# Minibinder mutants against a PIN domain-containing protein

The target is a PIN domain-containing protein from Actinomycetota.

Target sequence: MSGVSLDAGALIAIERGDANVRALLREAVRRGLEVHVVPEVVAQVWRGGPRQARLAALLTARGVETPAYDVHAAREVGRLCGASATSDVVDAHVVWHARLHGHLVVTSDAGDLLAIDPDLRVVGV

Starting binder sequence: MSEKEQKIFSTAFDLIDANVNKDPKRVERLMKKAGKKRVKEVKDLIKKAGMFTLQPLIPIIDDFLS

Predicted complex (target, then binder):
């Protein structure tokens, strides 16, 4: 694998101090693997309150990236929504991004993502 | 993390990768290479640190350690 992508459930787990997710991400960074969060997932979770210190640290950490979302990506995400009959644009974006980069997806709801792509590599939190 | 803890989690990470890729032969090779002592340490890590992704491997680990 070339890296990991995090969905909203993974970010919520980090927010709550989940040792398993933290250790997984530390190992990925130590190995020089990619750690990505698509921008819409940040929008789903980020509120800017005092209880999000761990999430703020993650999003600014060395080795963690939030790749830009452009019209090319949006067209591909839209095609995936059509092909999989989902209206969840953010889940589709996560799935599309993980396919493109060969990532595992760290998620609290593997079923929703696997409904979009049954071959997706997922790690449950 | 201590050097020992880092090695234990590195083995656990490889097992996560093999399990996610549905590669039971790689799981077996990883356990044989790590040795029974290290695999037991990984099992303890799974249980104590809540590495739920590896919970389905507990019966396989137990067979290896028996």
């Amino acid at each position: 694998m070339s890296g990991v992508s995090l969905d909203a459930g993974a970010l919520i787990a980090i927010e709550r101090g989940d040792a398993n997710v933290r250790a997984l991400l530390r190992e990925a960074v130590r190995r020089g693997l990619e750690v990505h969060v698509v921008p819409e997932v940040v929008a789903q979770v980020w509120r800017g309150g005092p209880r999000q210190a761990r999430l703020a640290a993650l999003l600014t950490a060395r080795g963690v990236e939030t790749p830009a979302y452009d019209v090319h990506a949006a067209r591909e995400v839209g095609r995936l929504c059509g092909a999989s009959a989902t209206s969840d644009v953010v889940d589709a974006h996560v799935v599309w991004h993980a396919r493109l980069h060969g990532h595992l997806v760290v998620t609290s709801d593997a079923g929703d993502l696997l409904a979009i792509d049954p071959d997706l590599r997922v790690v449950g939190v | 993390m201590s050097e020992k803890e880092q090695k234990i989690f590195s083995t656990a990470f490889d097992l996560i990768d093999a399990n996610v890729n549905k590669d039971p032969k790689r799981v077996e090779r990883l356990m044989k290479k790590a040795g029974k002592k290290r695999v037991k340490e990984v099992k303890d890590l799974i249980k104590k640190a809540g590495m739920f992704t590896l919970q389905p491997l507990i019966p396989i680990i137990d067979d290896f350690l028996s």

All structures and binding effects here are computed, so experiments might show something different.

## 1. Q6E and F13W

Mutant Q6E/F13W; predicted target binding diminished. In the starting binder's helix 1, Q6 grazes target R30, while F13 nestles among target M1, L24, E27, A28, R31 and L33. The mutant cannot be placed reliably. Tryptophan may be too bulky for this site, though the glutamate could also contribute. The starting design remains the running best.

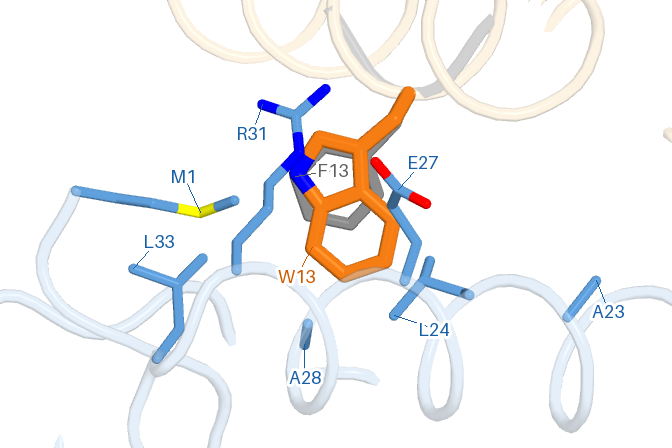
F13W overlaid on the earlier pose, with the old side chain gray, the new one orange and target residues, including L24, A28 and L33, blue. The close-ups each come from a single predicted structure, whose polar contacts are dashed; the text follows the consensus of the predictions, so the two can differ.

## 2. F9I and N21L

Introducing F9I and N21L is predicted to lower binding to the target. In helix 1, F9 rests against target A23 and N21 hydrogen-bonds to target R121. The mutations remove an aromatic ring and a polar amide, and either loss could explain why no dependable pose emerges. Neither is kept.

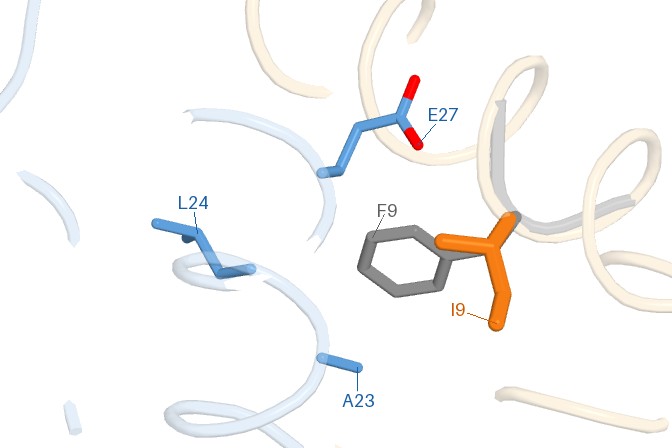
F9I overlaid on the earlier pose, beside target A23, L24 and E27.

## 3. N21D

The N21D variant shows reduced predicted binding to the target. Aspartate might seem a natural partner for target R121, yet replacing the hydrogen-bonding asparagine leaves the binder's placement uncertain. The position may prefer a neutral amide, and N21 stays.

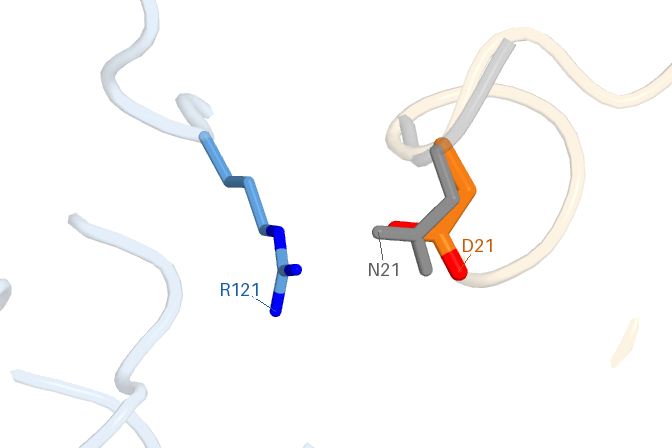
N21D overlaid on the earlier pose, beside target R121.

## 4. A49K and T53Y

Mutant A49K/T53Y; predicted target binding greatly enhanced. In helix 3, A49 only brushes target N20, whereas K49 makes a backbone hydrogen bond to it. In helix 4, T53 touches target V123 and hydrogen-bonds to the backbone of G124. Y53 spans target N20, L24 and V123 and bonds to the backbone of N20. Binder N21 also gains packing against target R121.

The tyrosine plausibly bridges the target's helix and strand, although this pair does not separate the two contributions. The mutant becomes the running best.

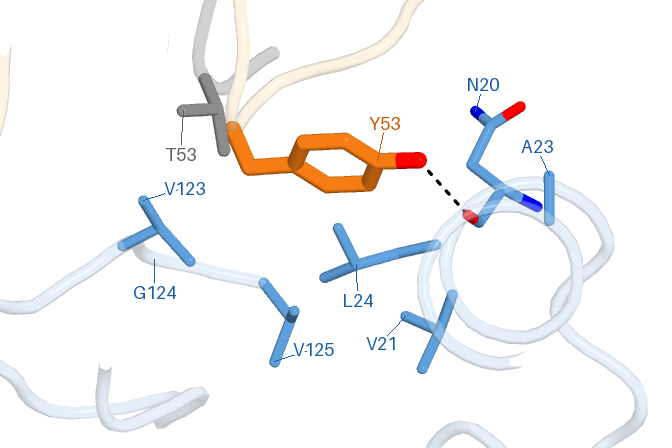
T53Y among target residues including N20, L24, V123 and G124.

## 5. M1K

Introducing M1K is predicted to lower binding sharply. The binder's M1, in a loop, makes only glancing contact with target A23, and lysine finds no lasting partner. So small a contact change does not explain the loss. The mutation is dropped.

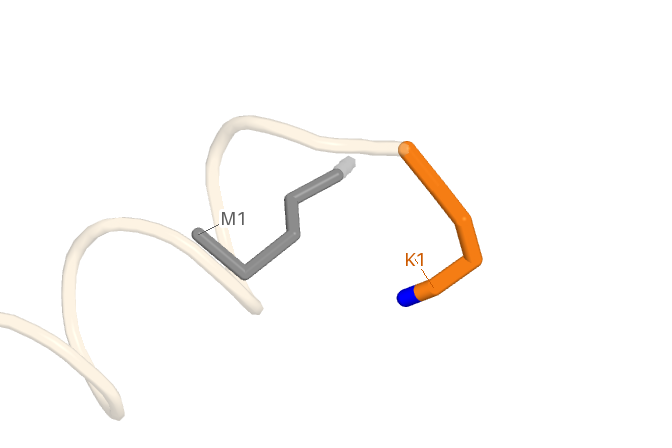
M1K with the old binder overlaid on the new pose and no target residue near enough to draw.

## 6. Y53I

The Y53I variant shows greatly reduced predicted binding. Isoleucine still lies against target L24 and V123 but loses both the packing and the hydrogen bond with target N20. Hydrophobic contact alone appears insufficient, which suggests that tyrosine's reach and hydroxyl matter. Y53 stays.

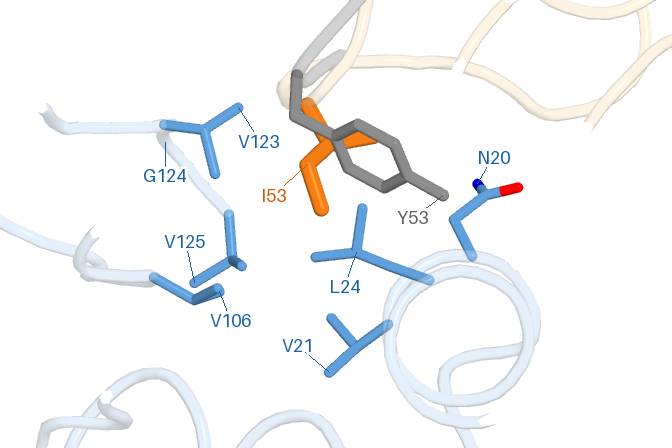
Y53I among target residues including N20, L24 and V123.

## 7. F9Y and F13E

Mutant F9Y/F13E; predicted target binding greatly diminished. In the running best, F9 covers target A23, L24 and E27, next to the patch occupied by F13. The mutant has no trustworthy pose. A carboxylate among nonpolar side chains and near target E27 is probably costly, but the added hydroxyl at binder position 9 may also hurt. Both are discarded.

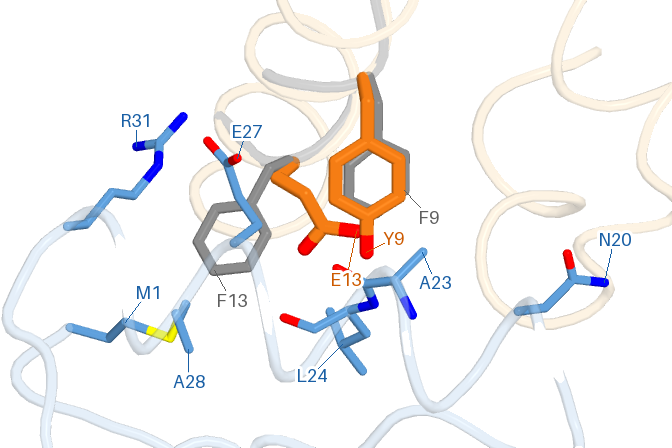
F13E and F9Y overlaid on the earlier pose, near target A23, L24, E27 and R31.

## 8. F13N

Introducing F13N is expected to lower binding substantially. A small polar amide replaces the ring that covers target L24, A28, L33 and their neighbours, and the complex becomes poorly defined. This single mutation points to F13 as a hydrophobic anchor. The running best is unchanged.

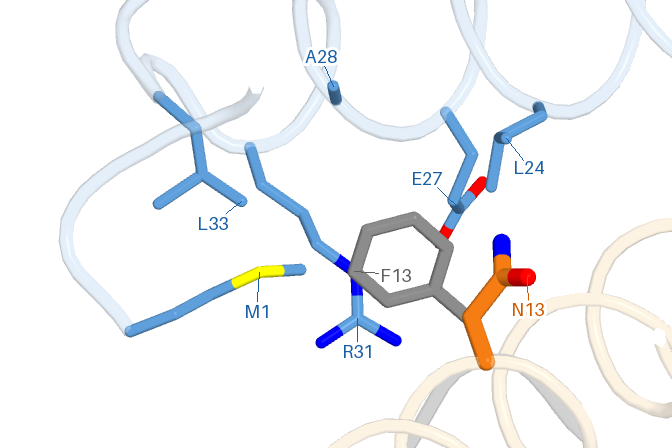
F13N overlaid on the earlier pose, near target L24, A28, R31 and L33.

## 9. D14E and V20I

The D14E/V20I variant shows much weaker predicted binding. In helix 1, D14 forms a salt bridge with target R31, and V20 fits against target L104 and R121. Each mutation adds just one carbon, yet no reliable pose results. One or both sites may have little spare room, and neither mutation is carried forward.

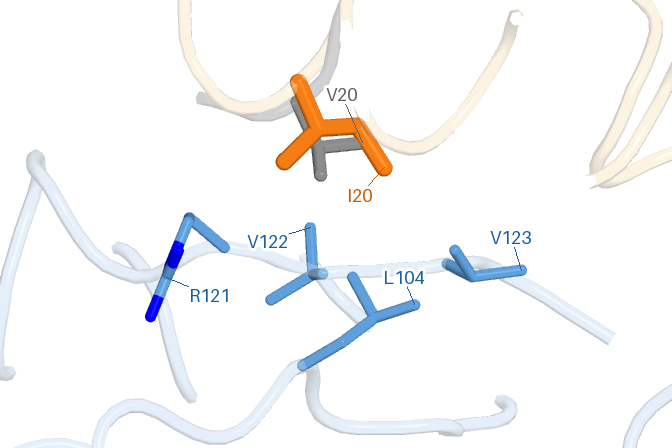
V20I beside target L104, R121, V122 and V123.

## 10. K49Q and M51Y

Mutant K49Q/M51Y; modelled target binding strongly diminished. Q49 loses the backbone hydrogen bond to target N20, while binder loop residue 51 touches that asparagine as either methionine or tyrosine. Since the lost bond involves the backbone, either mutation might act by shifting this segment. K49 and M51 stay.

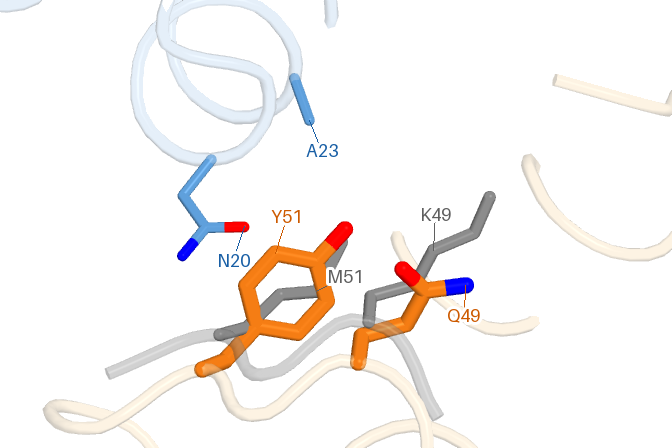
M51Y and K49Q beside target N20 and A23.

## 11. S10Q, D17I and G50K

Introducing S10Q, D17I and G50K is predicted to raise binding to the target. In helix 1, Q10 keeps the backbone hydrogen bond to target R31 but gives up serine's side-chain bonds to target E27 and R31. I17 leans on target M1 as D17 does, and loop residue 50 keeps its backbone bond to target N20. Elsewhere, binder F13 and N21 lose packing against target M1 and R121, respectively.

These contacts do not explain the gain, although isoleucine may suit a methionine neighbour better than aspartate does. All three mutations enter the running best.

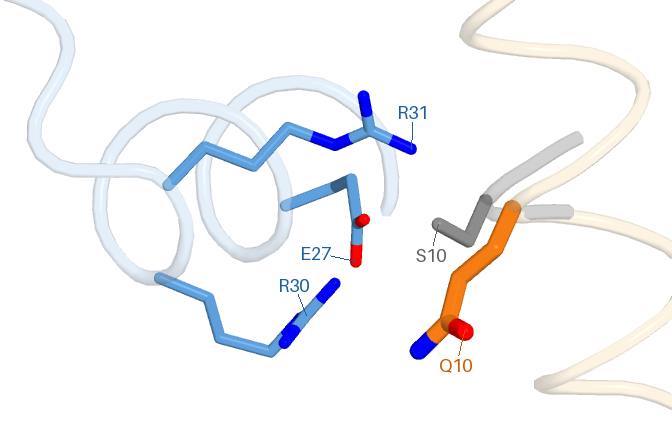
S10Q beside target E27, R30 and R31.

## 12. N19I and F52Y

The N19I/F52Y variant shows reduced computed binding. Position 19 in helix 1 has no persistent target contact with either side chain. In helix 4, F52 lies against target G124 and V125, whereas Y52 only skims G124. That lost packing may be responsible, though an indirect effect of N19I is possible. Neither is kept.

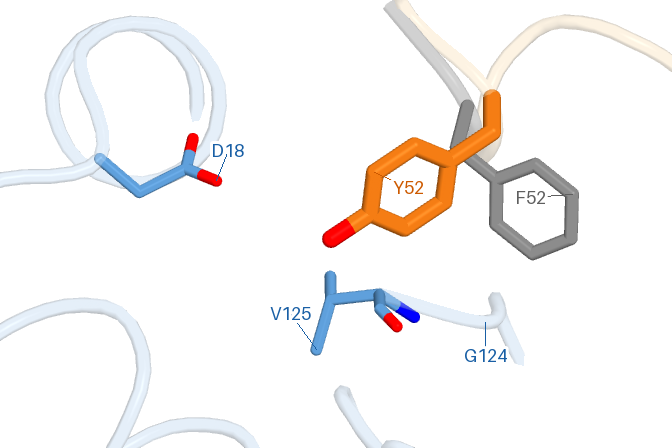
F52Y beside target D18, G124 and V125.

## 13. F52K

Mutant F52K; predicted target binding enhanced. Lysine preserves the packing against target G124 and V125 and adds a hydrogen bond to the backbone of V125. Binder Y53 also gains contact with that valine. V125 ends the target chain, so a long side chain with a positive tip may suit its terminal carboxylate. This mutant becomes the running best.

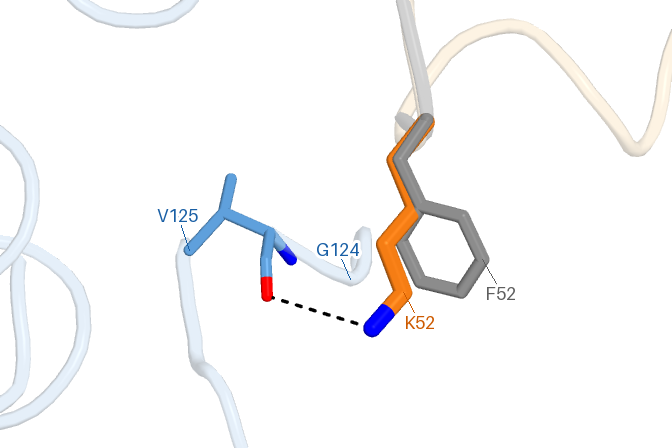
F52K beside target G124 and V125.

## 14. K50A

Introducing K50A is predicted to leave binding essentially intact. The loop's backbone hydrogen bond to target N20 persists with alanine, as it does with glycine and lysine, suggesting that the side chain contributes little. The running best retains K50.

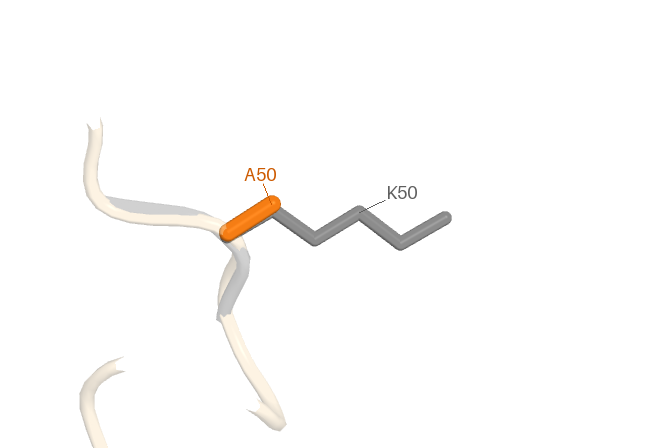
K50A, with no target residue near enough to draw.

## 15. Q10E, F13W and V20Y

The Q10E/F13W/V20Y variant shows greatly reduced predicted binding. Q10, whose backbone bonds to target R31, becomes acidic near target E27. Larger rings replace F13 at the target helix and V20 at target L104 and R121. With no credible pose, repulsion and crowding are only possible explanations, and no single mutation can be blamed. All are dropped.

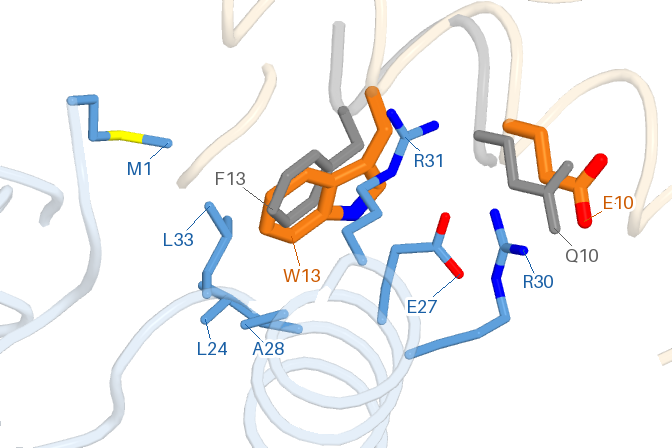
F13W and Q10E among target residues including L24, E27, R31 and L33.

## 16. M1Q, D14Y and K52S

Mutant M1Q/D14Y/K52S; predicted target binding severely diminished. In the running best, binder M1 grazes target A23, D14 pairs with target R31, and K52 bonds to target V125. The mutant's position is unresolved. Tyrosine cannot form the salt bridge and serine lacks lysine's reach, but replacing M1 may matter too. The running best stands.

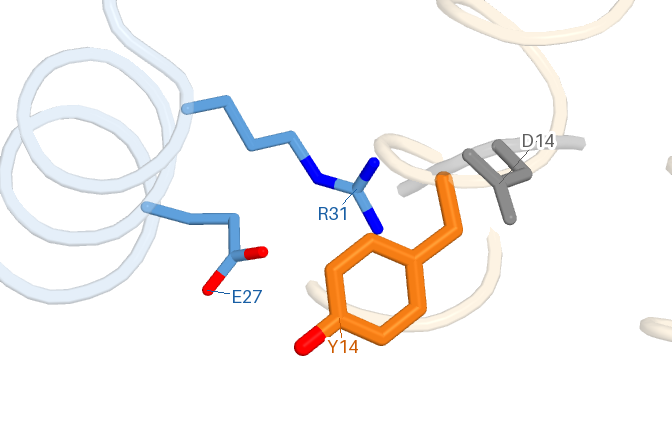
D14Y beside target E27 and R31.

## The resulting design

The best design overall is mutant 13, which carries S10Q, D17I, A49K, G50K, F52K and T53Y. Its predicted binding is far better than that of the start, and its interface is modelled with confidence.

Final sequence: MSEKEQKIFQTAFDLIIANVNKDPKRVERLMKKAGKKRVKEVKDLIKKKKMKYLQPLIPIIDDFLS

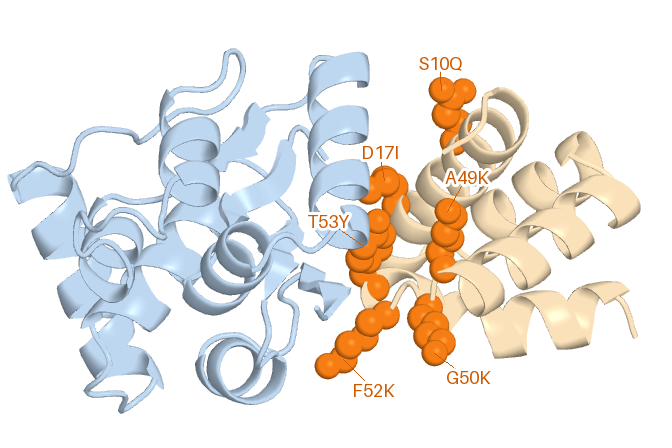
The whole final complex, with the target pale blue, the binder pale orange and side chains that differ from the start as orange spheres.

## What this target wants from a binder

Along binder helix 1, the predictions favor phenylalanine at 13, against target L24, A28 and L33, and a neutral asparagine at 21, bonded to target R121. The favored design also has F9 against the target helix, an acidic D14 paired with target R31, a nonpolar I17 on target M1 and a compact V20 on target L104, although these positions are tested only in combinations.

In helix 4, the predictions favor tyrosine at 53, reaching from target V123 to N20, and lysine at 52, meeting the target's C-terminus. Binder residues 49 and 50 hold target N20 through backbone bonds, and position 50 accepts alanine as well as lysine.

The predictions argue against a small polar residue at binder position 13, aspartate at 21, isoleucine at 53 and, for unclear reasons, lysine at 1. On the less direct evidence of combined mutations, they also favor avoiding negative charge at 13 and extra bulk at 13, 14 and 20.